A tryptophan, set among isoleucines and valines on a group of β-strands, was the most distinctive residue at the binding site of the target, an ester cyclase from a Bacteroidota bacterium. A 64-residue minibinder met this surface with two helices and their connecting loop. Nothing was measured in a laboratory: structures and outcomes alike were computed.

Target: MNKNEELVRNVFKVWETGNTEEIEQYTDSNFMEHTPDPAFKSDKKGIEYVKDLISTYREAFSNLKVDIKQVITNENKAVVYSTFKGKHTGMLNDIPPTNKEVSFDNIDIMEINNGKISGHWGIADNLNLMMQIGVLTEAELHPH

Starting design: MLTLKELKKKLKKYKEVFKIIKNKFNGEDSYEIIKIAKSMIKEVKKEKKKTEKKEKKEKKKKKK

Structure prediction before any mutation:
Amino acid sequence: MNKNEELVRNVFKVWETGNTEEIEQYTDSNFMEHTPDPAFKSDKKGIEYVKDLISTYREAFSNLKVDIKQVITNENKAVVYSTFKGKHTGMLNDIPPTNKEVSFDNIDIMEINNGKISGHWGIADNLNLMMQIGVLTEAELHPH
Amino acid sequence: MLTLKELKKKLKKYKEVFKIIKNKFNGEDSYEIIKIAKSMIKEVKKEKKKTEKKEKKEKKKKKK
């Protein structure tokens, strides 16, 4: 396993444990989010943005697991294909808990400089997530 | 550093991830992610070509 793959796998372990102080050893102080989720309401930047994001997911989903399916790397980037799994037991961006089990796919691209994550692009299968928790139906996805 | 066999395996893995991105995350929000993944595949293809040329040169050199 190369060093950049090990780095990103360690990051997702923090998502599973919730020990957000550990993210500081993996994240560059000038970290930039390139694809902020508009539903994620945070005014923080850098490492504090990442901690806030992790805390938000862990508040929303109990027993959060990150099933990493594939990792591809080069010298300064990693692409992670994963499935997030858990139970919707807390607030999710103004959506009260539904107690539904969730399983939704994610793609995360991390820019890596000097052994630390300096940038992130991400996309989650949010439509599938919203259908799973019952706030979106198939009719709403395909209006006639 | 990587052998030709290792580069072929790496390229196959990268193409599989790219296919997942295109098939599962097709939309405007995925454009930059797709662009980055394409760039990473192009880098592996370039490295593979370079390694093929180097191995051909080494074989020619040994023969002479």

The binder's first helix ran from target I72 towards Y81 and D105, its loop covered I107 and I123, and its second helix crossed W121, I109 and K77. Throughout, residues numbered above 64 belong to the target, and the others to the binder unless stated. Each step altered the current lead, initially the starting design, and was judged against it.

The first step, E32V, replaced a second-helix glutamate that lay against target W121 and hydrogen-bonded to it. Predicted binding by the variant trailed far behind that of the starting design. Valine still touched the ring but could not accept a hydrogen bond, and I33 lost contact with W121; both losses probably contributed.

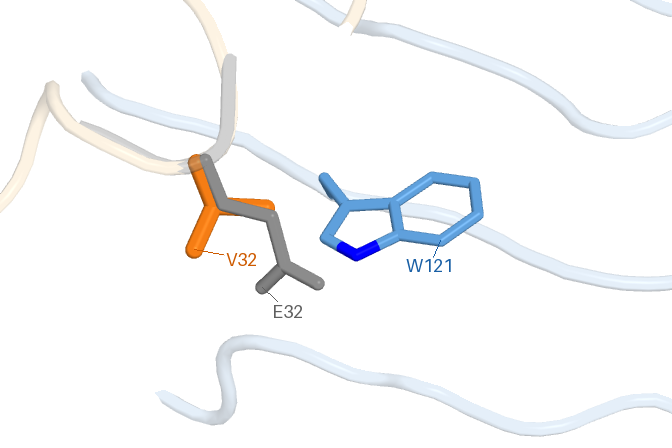
E32V beside target W121, with the old side chain in gray, the new one in orange and target residues in blue. Throughout, dashed lines are the polar contacts of just the one model drawn; some don't hold up in repeat predictions, and the text doesn't count them.

D29T changed a second-helix aspartate that only grazed target I123. In the model, it appeared to compromise binding severely. Threonine made the same marginal contact while the binder shifted, and the local contacts did not explain the loss.

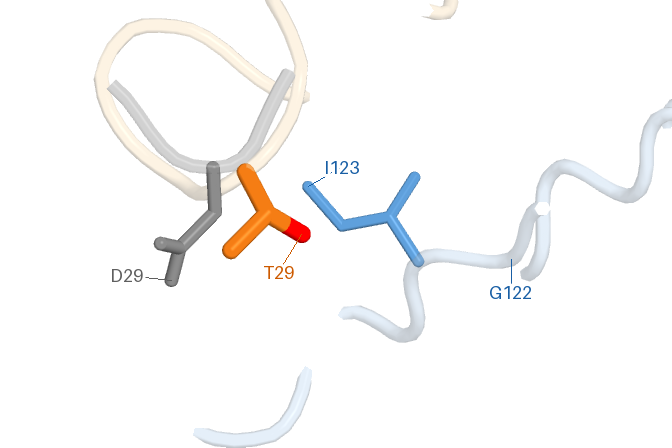
D29T with target G122 and I123.

S30N/E32W/E43A altered a serine that skirted target I123 and the glutamates hydrogen-bonded to W121 and N74. Put simply, this binder was predicted to stick far less tightly. It could not be placed reliably, perhaps because both hydrogen-bonding carboxylates were gone or the added tryptophan crowded the target's own.

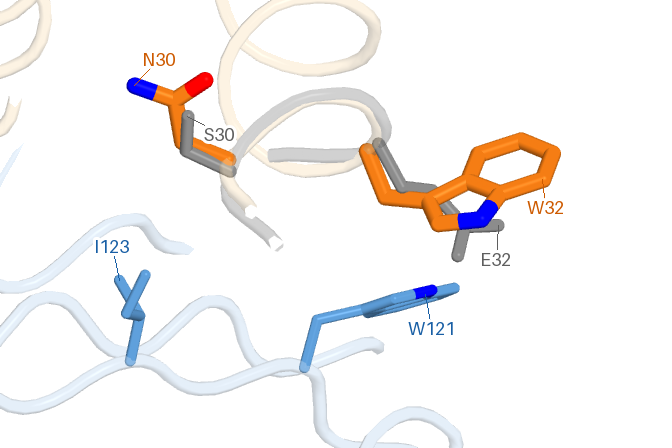
E32W and S30N laid onto the earlier pose, with target W121 and I123.

Y14H replaced a first-helix tyrosine that rested on target I72 and hydrogen-bonded to the T73 backbone. Computed binding fell far short of the current lead's. No dependable arrangement emerged, and the smaller, more polar histidine may have covered I72 poorly.

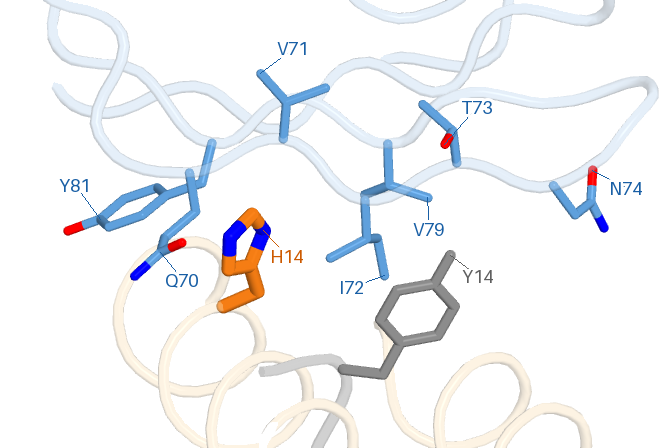
Y14H laid onto the earlier pose, near target I72, T73 and N74.

V17I/I21N/E43A changed a valine against target Q70 and I72, an isoleucine against I107, and the glutamate bonded to N74. The calculation suggested that this combination greatly compromised binding. The binder's position became uncertain. A polar amide facing I107 was one plausible cause, although it was not tested alone.

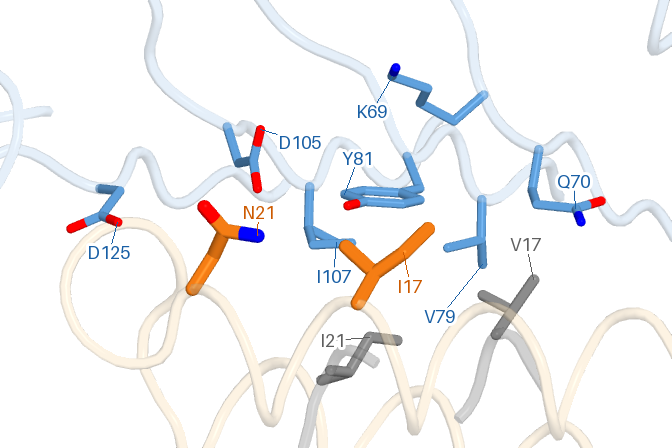
V17I and I21N laid onto the earlier pose, near target Q70, V79, Y81 and I107.

D29N returned to the aspartate at the fringe of target I123. The resulting binder was predicted to stick more tightly and became the current lead. Asparagine still only brushed I123, while K13 gained contact with Q70. Charge removal alone could not explain this, since threonine was also neutral; retaining aspartate's shape may have mattered.

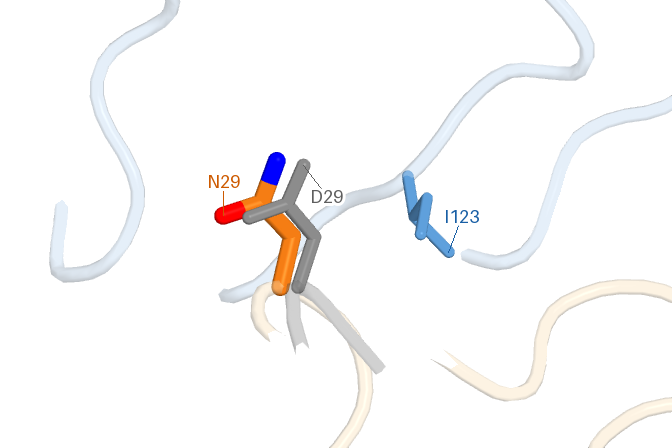
D29N beside target I123.

V17I/I21L/K24Q altered the first helix where it met target Q70, I72 and I107 and formed a salt bridge with D105. Modelled binding lagged far behind that of the current lead. The binder docked differently, with I17 near W121, L21 on V79 and I109, and Q24 bonded to N74 and K77. The original packing apparently did not accommodate this combination.

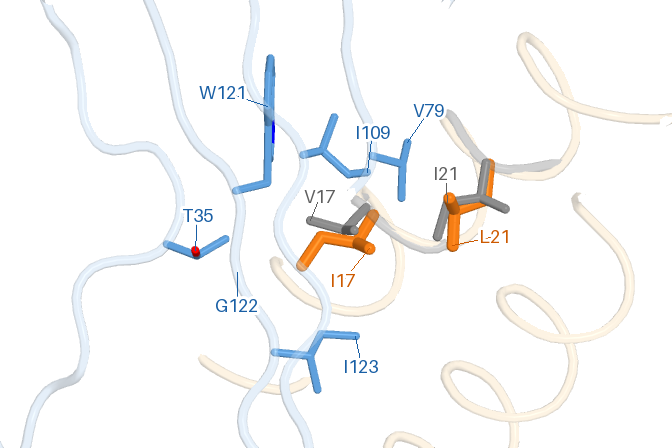
V17I and I21L with target V79, I109, W121 and I123, the old binder laid onto the new pose.

E16N/I20F/M40E replaced a glutamate near target Q70, an isoleucine on Y81, and a methionine lying across I72, T73, N74 and V79. According to the prediction, binding suffered heavily. No clear binding mode was found. Burying a carboxylate in methionine's largely nonpolar place was probably costly, though the other substitutions may have contributed.

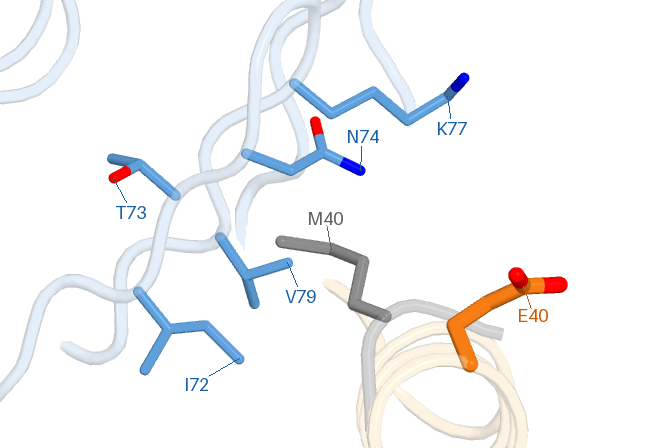
M40E laid onto the earlier pose, with target I72, T73, N74, K77 and V79.

K10L/Y14D/I36L changed a lysine that just reached target T73, the tyrosine on I72, and an isoleucine against K77, I109 and W121. In short, the variant was expected to hold far more weakly. Its placement was unresolved; a charge beside hydrophobic I72 offered a possible, but not isolated, cause.

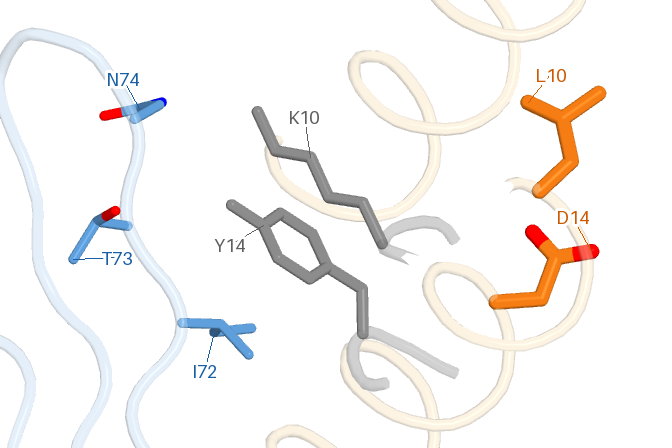
Y14D and K10L laid onto the earlier pose, with target I72, T73 and N74.

I36V shortened that same isoleucine, against target K77, I109 and W121, by one carbon. Predicted binding ranked far below the current lead's. Valine kept I109 and W121 but ceded K77 to M40, and E32 lost both its packing and its bond to W121. Isoleucine's full length therefore seemed to help seat the second helix.

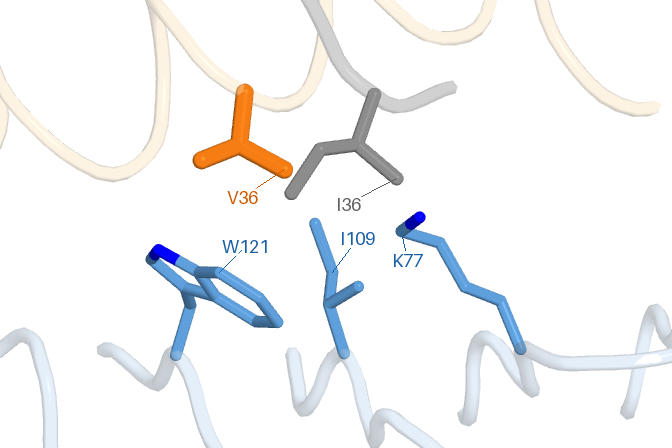
I36V with target K77, I109 and W121.

K13N replaced a first-helix lysine that stretched along target Q70 and I72 and hydrogen-bonded to the V71 backbone. In the model, this appeared to weaken binding sharply. Asparagine scarcely reached Q70 and I72, and was presumably too short to reproduce either the packing or the bond.

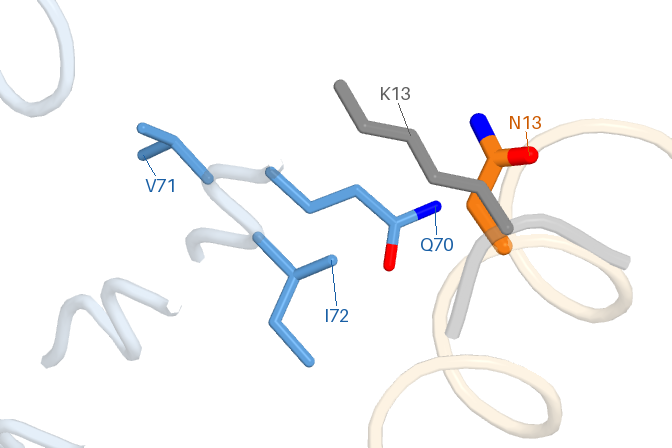
K13N with target Q70, V71 and I72.

I20W put a large aromatic ring in place of the isoleucine on target Y81. The binder was predicted to stick much less tightly. It had no reliable orientation, possibly because tryptophan could not fit between helix and strands.

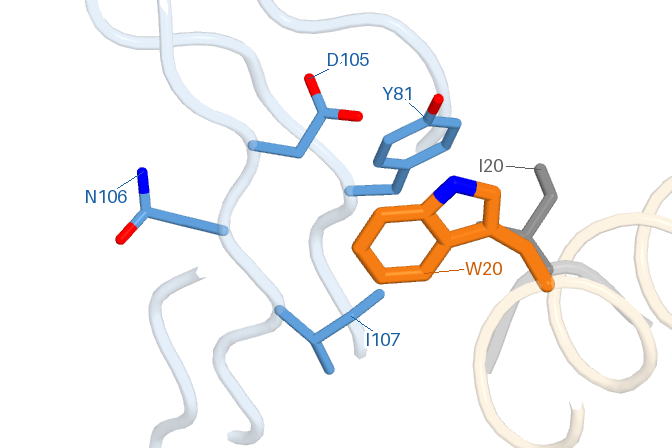
I20W laid onto the earlier pose, with target Y81, D105, N106 and I107.

I20T made the same partner of target Y81 smaller and more polar. Computed binding trailed the current lead's by a wide margin. The binder shifted, bringing T20 onto I109 and I33 onto I107, while K13 lost Q70 and F25 lost A124 and D125. Together, the variants at position 20 suggested a need for a medium-sized nonpolar side chain.

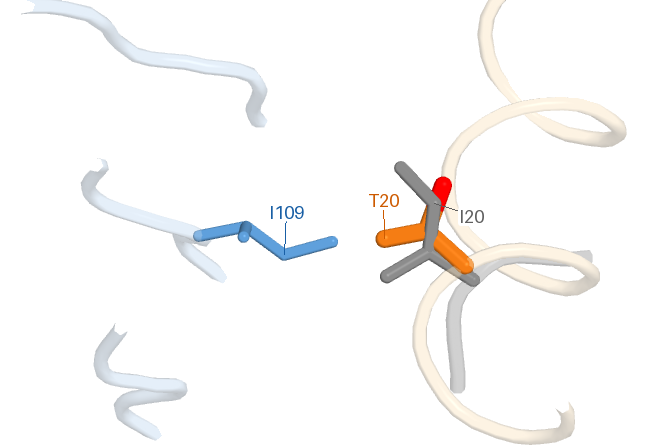
I20T with target I109, the old binder laid onto the new pose.

Y14L/I21L/K24Q changed the tyrosine at target I72 and T73, the isoleucine on I107, and the lysine paired with D105. In the calculation, the combination appeared to boost binding, and it joined D29N in the current lead. The leucines preserved packing on I72 and I107, and Q24 hydrogen-bonded to both D105 and D125. K10 met I72 and took over the T73 backbone bond, V17 moved from Q70 and I72 to I107, and K13 released V71.

No single substitution could be credited, although leucine plausibly suited I72 better than histidine or aspartate had. Because I21L/K24Q had fared badly alongside V17I, the pair's effect seemed to depend on its neighbours.

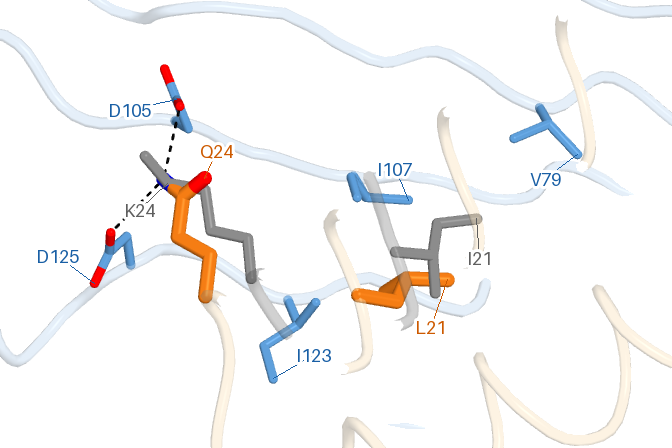
K24Q and I21L with target D105, I107 and D125.

Q24H replaced the new glutamine bridging target D105 and D125. Put simply, the binder was predicted to stick less tightly. Histidine made no persistent contact, and F25 lost N106. The rigid ring probably could not position its donors as the flexible glutamine had.

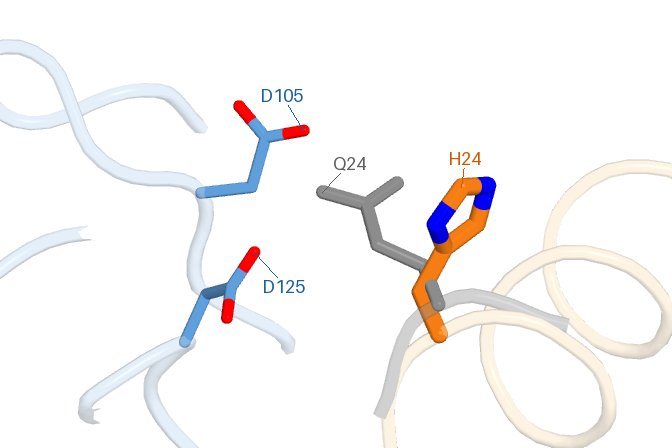
Q24H with target D105 and D125.

F25Y added a hydroxyl to the loop phenylalanine nestled between target D105–I107 and I123–D125. Modelled binding fell below the current lead's. Tyrosine retained I107, I123 and D125 but lost the rest, and Q24 lost its hydrogen bonds, suggesting that accommodating the hydroxyl displaced both residues.

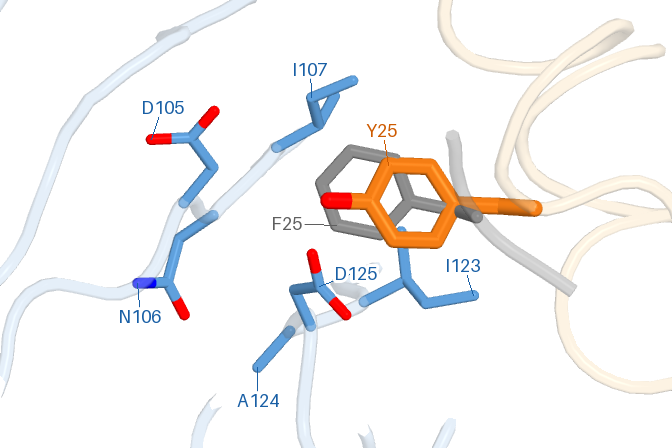
F25Y with target D105–I107 and I123–D125.

L14M/F25L/E43Y altered the leucine on target I72, the same phenylalanine, and a glutamate by then only grazing N74. By the prediction, binding appeared badly compromised. The binder lay differently, with M14 on I123, L25 on I72 and V79, and Y43 on L127. Loss of the aromatic anchor may have allowed this, but the effects could not be separated.

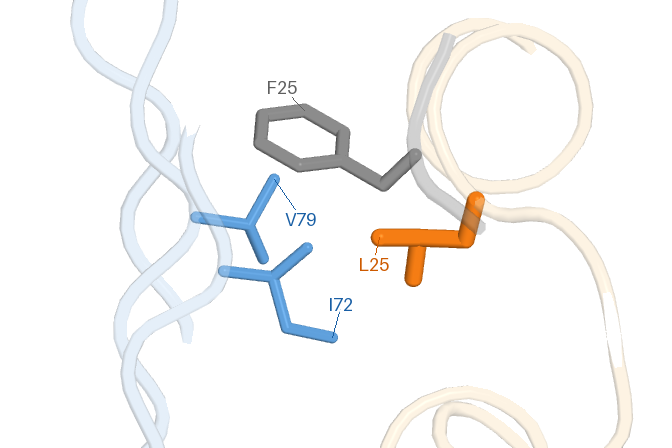
F25L with target I72 and V79, the old binder laid onto the new pose.

I33L moved the branch point of a second-helix side chain touching target I109, W121, G122 and I123. This binder was predicted to hold more tightly and became the current lead. Leucine exchanged I123 for I107 and kept the other contacts, probably fitting the hydrophobic surface better at the same size.

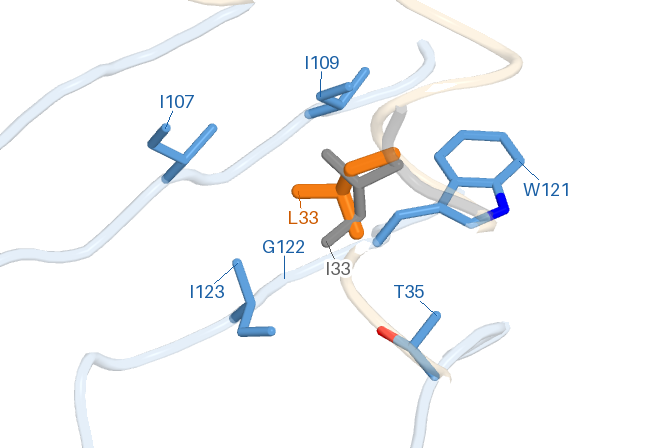
I33L with target I107, I109, W121, G122 and I123.

The best design overall thus carried Y14L/I21L/K24Q/D29N/I33L, and its predicted binding far surpassed that of the starting design.

Final design: MLTLKELKKKLKKLKEVFKILKNQFNGENSYELIKIAKSMIKEVKKEKKKTEKKEKKEKKKKKK

In its confidently modelled interface, E16 hydrogen-bonded to target Q70, N29 bonded to the backbone of target T35, and E32 rested on target T35 rather than W121.

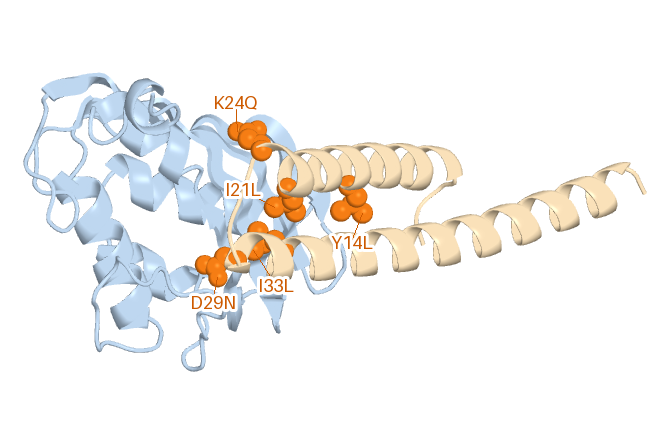
The final complex, with the target in pale blue, the binder in pale orange and side chains that differ from the start as orange spheres.

Overall, the predictions favored closely fitted aliphatic side chains over the target's strands: L14 on I72, V17 and L21 around I107, I20 on Y81, L33 and I36 on I109 and W121, and M40 on K77 and V79. Phenylalanine was preferred at position 25, between I107 and I123. At the polar rim, they favored long lysines at positions 10 and 13 along Q70–T73, glutamine at 24 for D105 and D125, asparagine at 29, and retention of glutamate at 32. They argued against polar or charged groups on the hydrophobic face, bulky rings at position 20, shorter side chains at 13 or 36, histidine at 24, tyrosine at 25 and threonine at 29.